Engineer: The target is a bacterial nuclear transport factor 2 family protein: MHTRISLMLAVGLLWATSAEAGWRAGTPQAAEAVQEPRIAAVLARAMAMDQAILAHDAAAFTGFFTEDAVVNNPFNKVARKADAERNMRTGLIDYTSLERTIDYAALRGAHEVVLMGEEVLTPVRKAKFAGKTVRRRITEVWTDVSGEWKLAIRQATIYAAD

The starting minibinder is: MVYEFIKAIERLQGIEIKDPDFKLDKEKGTLEVFVFEPDGTTYYFVYDTKKKLLLEARVKKERKKR

Co-folded model of the target and the binder:
Amino acid sequence: MHTRISLMLAVGLLWATSAEAGWRAGTPQAAEAVQEPRIAAVLARAMAMDQAILAHDAAAFTGFFTEDAVVNNPFNKVARKADAERNMRTGLIDYTSLERTIDYAALRGAHEVVLMGEEVLTPVRKAKFAGKTVRRRITEVWTDVSGEWKLAIRQATIYAAD
Amino acid sequence: MVYEFIKAIERLQGIEIKDPDFKLDKEKGTLEVFVFEPDGTTYYFVYDTKKKLLLEARVKKERKKR
Repeated sequence: MHTRISLMLAVGLLWATSAEAGWRAGTPQAAEAVQEPRIAAVLARAMAMDQAILAHDAAAFTGFFTEDAVVNNPFNKVARKADAERNMRTGLIDYTSLERTIDYAALRGAHEVVLMGEEVLTPVRKAKFAGKTVRRRITEVWTDVSGEWKLAIRQATIYAAD
Repeated sequence: MVYEFIKAIERLQGIEIKDPDFKLDKEKGTLEVFVFEPDGTTYYFVYDTKKKLLLEARVKKERKKR
């Protein structure tokens, strides 16, 4: 009796969980914009960054940032790369799902891609609104001046938490 | 053909797609593509076959529970 109960608990603890990140086009113009290889490349980078967020890997997450990146963040503060890393390490950023809807995407000159749209996410543990579904409007500017696409500017503003 | 649409997804995503599962709805003009990597990573794509546009991309990774 007790041994079988312990084995069932141990088996449950060995089961993997999964984390999913992704984007979808929210407008016909965003769907057309994705055909541009540089915009497609930025979206792939954003998905990799979102996977780092879901993995709760603060160094990997901020590794997608330029050194001078600034974030007008969902806690109503302007955060820099080190602030964003600290926010994850302290549990303020801790999510089990994160999905993007892209309403606008465009090249802005030779080295910048702008993304605008929405994120839907589920905070957990110590994160603000843990246990709720959070929706936020986002703007991001990505740049490849370093030789790879990195996040230079982000705005994320919560508009709903249910 | 489905092959040409899968090649378009490969080019946009910068990945090689081997032995995908897929679901084609000819009336709606949508192709869903499922890619299973040996490490447990899965990719999911939705492609508009009439307009030849990638509409959705997702990545699911297996993780140890925290």

The structures and binding outcomes here are all predictions, with no measurements behind them.

Should L53Q with E62P be avoided? Binder L53 rests against target A31, E32 and Q35, while E62 grazes target T17 and S18.

Analyst: No, predicted binding improves, and this design becomes the reference. Q53 keeps the A31 and Q35 contacts, and P62 meets target W15. Proline against an aromatic ring may help, though either change could be responsible.

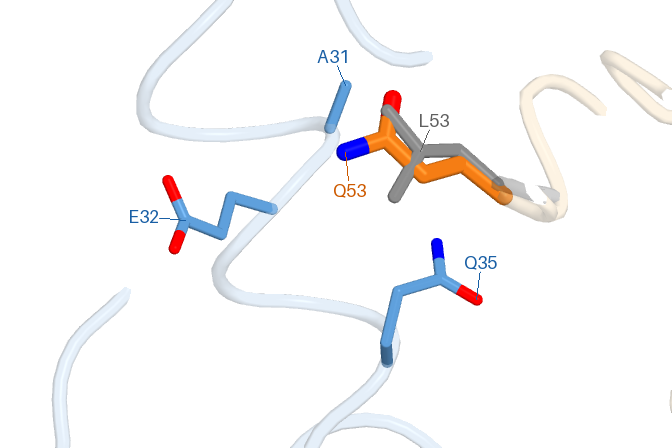
L53Q, with the old side chain gray, the new one orange, and target A31, E32 and Q35 blue. Throughout, dashed lines are the polar contacts of just the one model drawn; only those that persist from model to model count as bonds in the text.

Engineer: Say whether L55P with K60G raises binding. Binder L55 shares a backbone hydrogen bond with target A25, and K60 touches target S18 and E20.

Analyst: It doesn't; predicted binding falls sharply, and no reliable pose emerges. Proline lacks a backbone NH and glycine is flexible, so both could disrupt strand pairing.

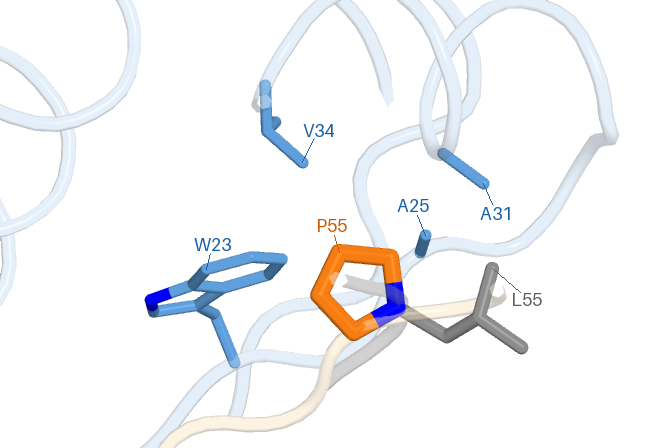
L55P, with target W23, A25, A31 and V34.

Engineer: Does combining L54A, P62D and R66K keep, gain or lose binding? Binder L54 touches target W23, P62 touches target W15, and R66 contacts target H56 and R125 and forms a salt bridge with D94.

Analyst: It is likely to lose a great deal. All three replacements only graze the target, and the bridge disappears. Alanine may be too short, and lysine a poor substitute for arginine's broad charged group.

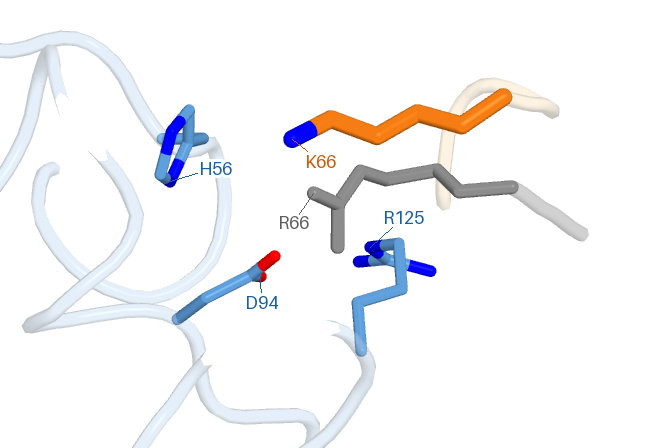
R66K, with target H56, D94 and R125.

Engineer: What is the expected affinity change for L54V, R58E and V59K? Binder L54 meets target W23, R58 bridges to target E20 and E99, and V59 lies against target M47 and Q51.

Analyst: A large predicted decrease, without a dependable pose. Putting glutamate beside two target glutamates plausibly turns attraction into repulsion, though the other changes may contribute.

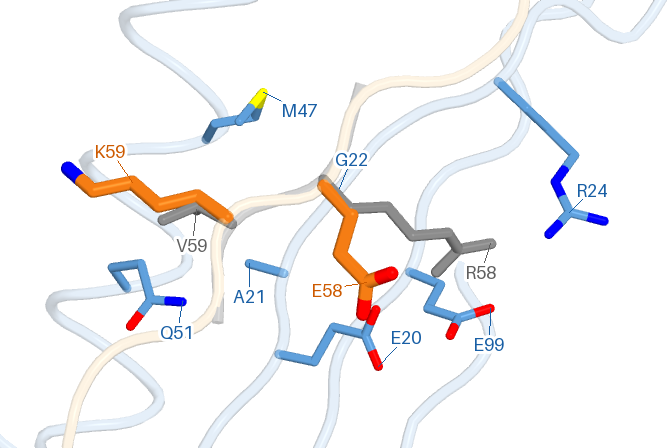
V59K and R58E overlaid on the reference pose, with target E20, M47, Q51 and E99.

Engineer: With Q53S, L54K and R58V, does the binder become less sticky? The old residues contact target A31 and Q35, W23, and E20 and E99, respectively.

Analyst: Yes, far less sticky in the prediction. The pose is too uncertain to read, but valine cannot form R58's salt bridges, and lysine may suit W23 less than leucine does.

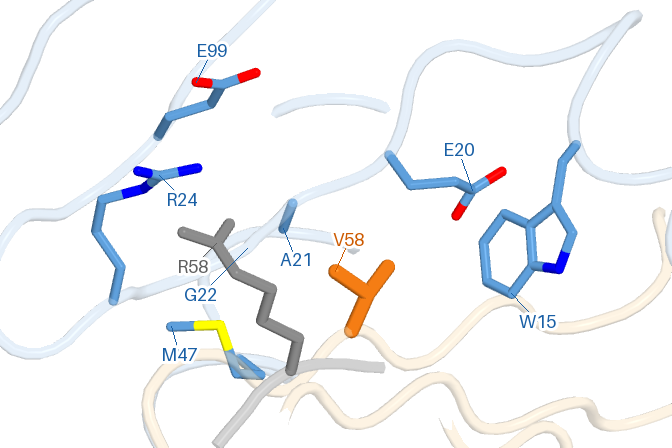
R58V, with target E20, G22 and E99.

Engineer: Do L55Q, V59I and K61E make a weaker binder? The old residues pair through their backbones with target A25, A21 and A19, respectively.

Analyst: Yes, it is predicted to be weaker. Q55 and I59 stay paired, but E61 loses its bond to A19, and backbone bonds to target Q35 and Q51 also go. The strand may be loosening.

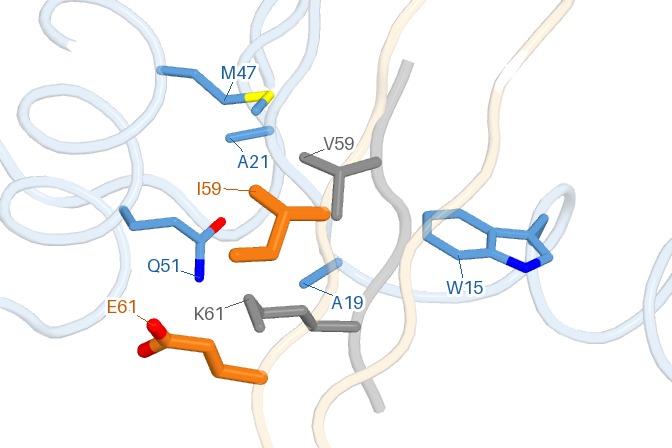
V59I and K61E, with target A19, A21, M47 and Q51.

Engineer: Should Q13F with V59W be avoided? Binder Q13, on the helix, skims target M47, while V59 sits against M47 and Q51.

Analyst: Yes, modelled binding drops steeply. F13 only brushes target W23, and W59 lies against target M47 and A48 with its backbone bonds intact. The rings may be too bulky, but the contacts don't explain so large a loss.

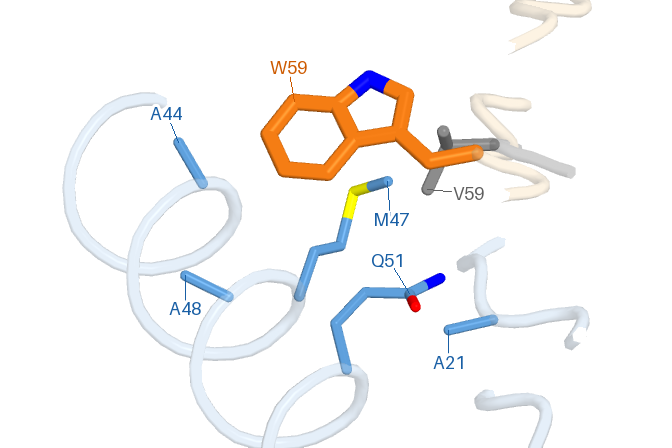
V59W, with target M47, A48 and Q51.

Engineer: Say whether Q53R with K60S raises binding. Binder Q53 touches target A31 and Q35, and K60 lies along target S18 and E20.

Analyst: It doesn't; it lowers predicted binding, although R53 gains a salt bridge to target E32 and S60 hydrogen-bonds to S18. Losing a long, positive side chain beside E20 may outweigh those gains.

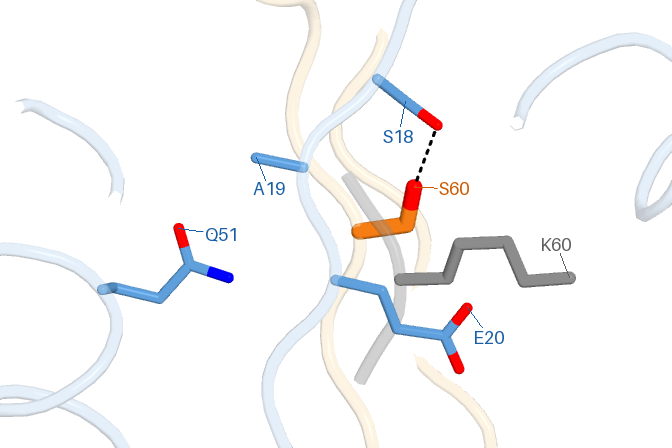
K60S, with target S18 and E20.

Engineer: Is E56W with R66T expected to keep, gain or lose binding? Binder E56 touches target R24, and R66 engages target H56, D94 and R125.

Analyst: It is likely to lose heavily. W56 still meets R24, but T66 makes no lasting contact, which suggests that the binder's tail loses an anchor.

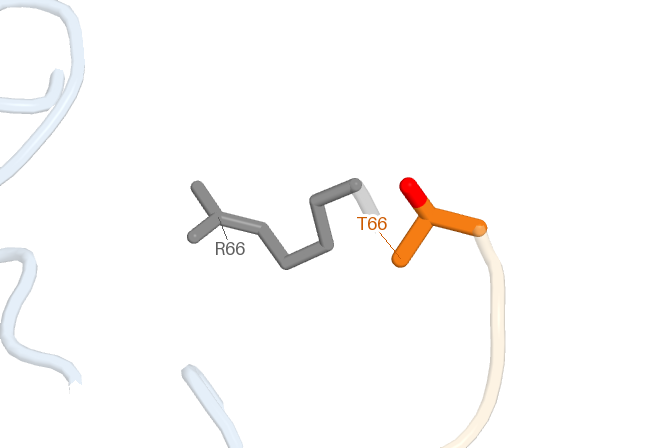
R66T, with the reference binder overlaid on the new pose and no target residue near enough to draw.

Engineer: What affinity change is expected for L54M, E56R and V59E? The old side chains touch target W23, R24, and M47 and Q51, respectively.

Analyst: None to speak of is predicted, so the reference stays. M54 keeps the W23 contact, R56 takes over binder R58's bridge to target E99, and E59 trades packing for another hydrogen bond to Q51. These exchanges may balance out.

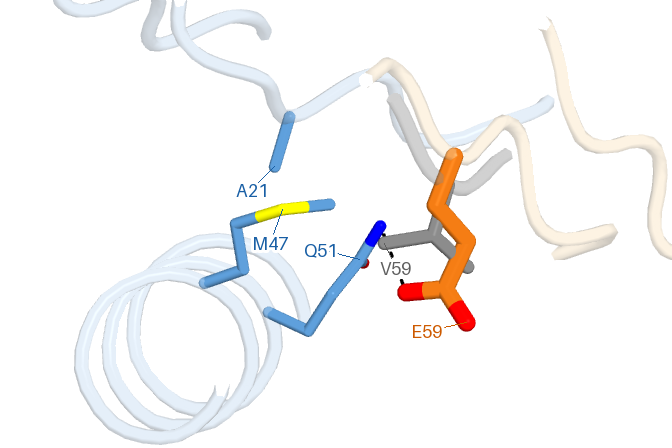
V59E, with target A21, M47 and Q51.

Engineer: With A57M, V59I and P62E, is the binder less sticky? Binder A57 touches target W23 and M47, V59 meets target M47 and Q51, and P62 meets target W15.

Analyst: No, it is modelled as about equally sticky, and the reference stands. Several side-chain contacts fade, but M57 and I59 keep their backbone bonds to target W23 and A21, which may matter more.

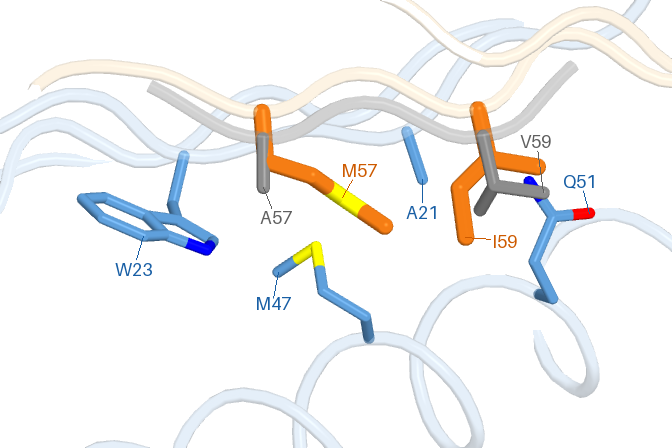
V59I and A57M, with target A21, W23, M47 and Q51.

Engineer: Do F5Y, Q13M and D21E make a weaker binder? Binder F5 and D21 have no persistent target contact, and Q13 only skims target M47.

Analyst: No, a stronger one is predicted, and it becomes the reference. M13 settles against M47, while Y5 and E21 stay off the interface. A flexible hydrophobic side chain reaching M47 is a plausible cause, though no design isolates it.

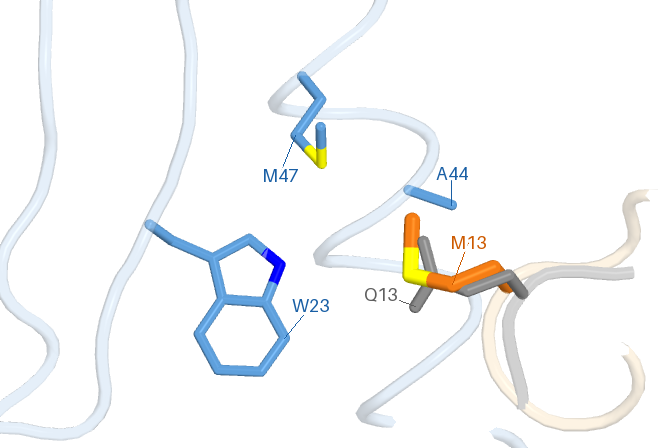
Q13M, with target W23, A44 and M47.

Engineer: Should the combination M13F, L54G and K65N be avoided? Binder M13 touches target M47, L54 touches target W23, and K65 has no stable partner.

Analyst: Yes, computed binding drops greatly. F13 meets W23 instead of M47, G54 hardly reaches the target, and N65 stays free. Giving up both original hydrophobic contacts probably hurts.

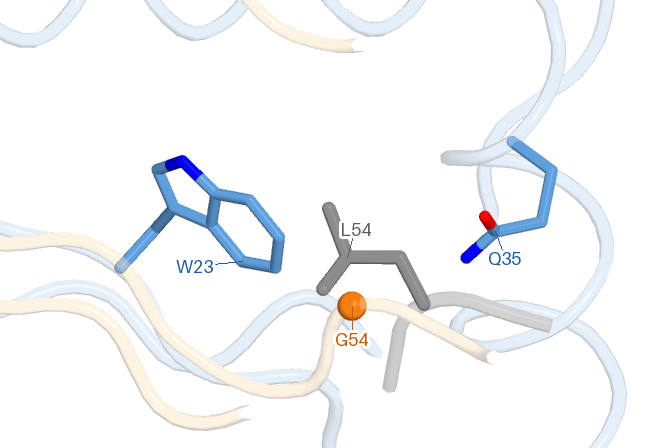
L54G, with target W23 and Q35.

Engineer: Say whether L12F, E56L and R66P raise binding. Binder L12 touches target Q35 and A40, E56 meets target R24, and R66 holds target H56, D94 and R125.

Analyst: They don't; predicted binding is far lower. F12 adds contacts with target W23 and V34, and L56 keeps R24, but P66 lets go, and binder A57 and V59 lose some packing. The freed tail may be responsible, or the larger ring may displace the strand.

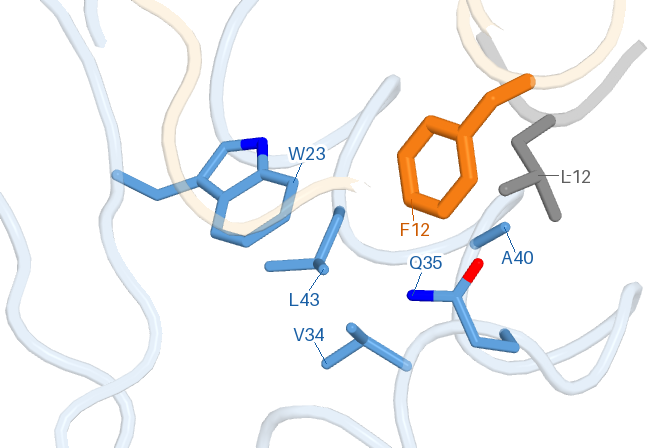
L12F, with target W23, V34, Q35 and A40.

Engineer: Does a design with T42E, K60R and K61T keep, gain or lose binding? Binder T42 has no regular contact, K60 touches target S18 and E20, and K61 pairs with target A19 and touches Q51.

Analyst: It is likely to keep it, leaving the reference in place. E42 grazes target M8, R60 bridges to E20, and T61 stays paired with A19 but leaves Q51. Gains and losses may cancel.

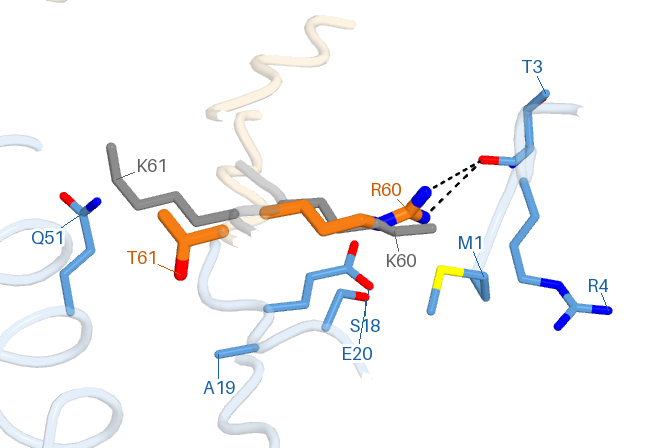
K60R and K61T, with target S18, A19, E20 and Q51.

Engineer: What is the expected affinity change for K7R with K60R? Binder K7 is off the interface, and K60 lies along target S18 and E20.

Analyst: Essentially none is predicted. R7 stays unengaged, while R60 bridges to E20 and reaches target W15. Lysine may already supply the length and charge useful here.

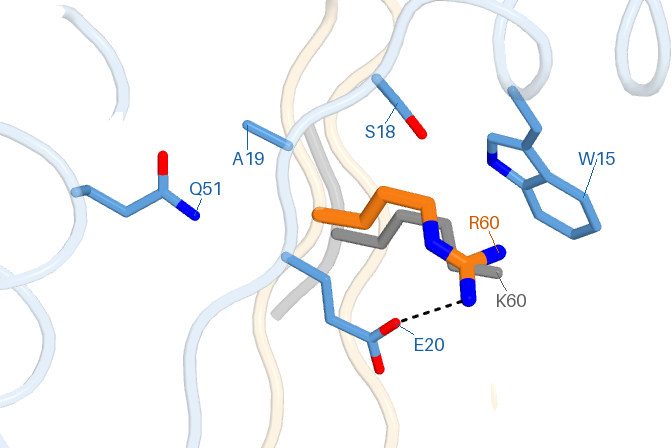
K60R, with target W15, S18 and E20.

Engineer: Which design is best overall?

Analyst: The one carrying F5Y, Q13M, D21E, L53Q and E62P, predicted to bind far better than the start: MVYEYIKAIERLMGIEIKDPEFKLDKEKGTLEVFVFEPDGTTYYFVYDTKKKQLLEARVKKPRKKR

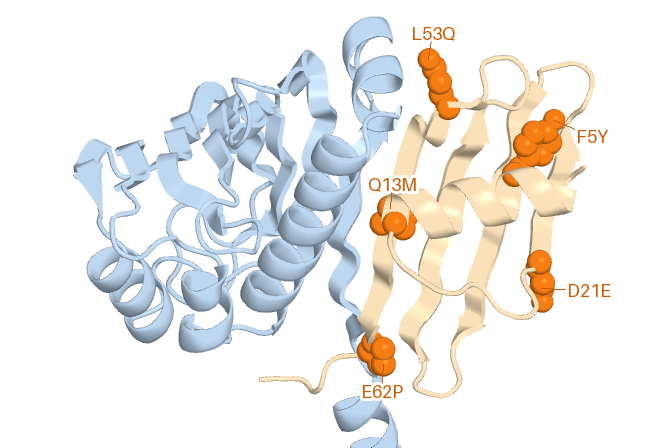
The final complex, with the target pale blue, the binder pale orange, and side chains differing from the start as orange spheres.

Engineer: What does this target want from a binder?

Analyst: The predictions favor a strand whose backbone, at binder positions 55, 57, 59 and 61, pairs with target A25, W23, A21 and A19, with loop residue R63 extending the pairing to target T17. Around it they favor nonaromatic hydrophobic side chains: leucine or methionine at 54 against target W23, methionine at 13 against target M47, and leucine at 12 by target Q35 and A40. Glutamine at 53 and proline at 62 also suit it.

They favor positive charge facing the target's acids: arginine at 58 for E20 and E99, lysine or arginine at 60 beside E20, and arginine at 66 for D94. Position 59 can accommodate valine, isoleucine or glutamate in some combinations.

Because the changes come in groups, individual blame is uncertain. Still, the predictions argue against replacing binder R58 or R66, shortening L54 or K60, putting proline at 55, or placing large rings at 12, 13 or 59.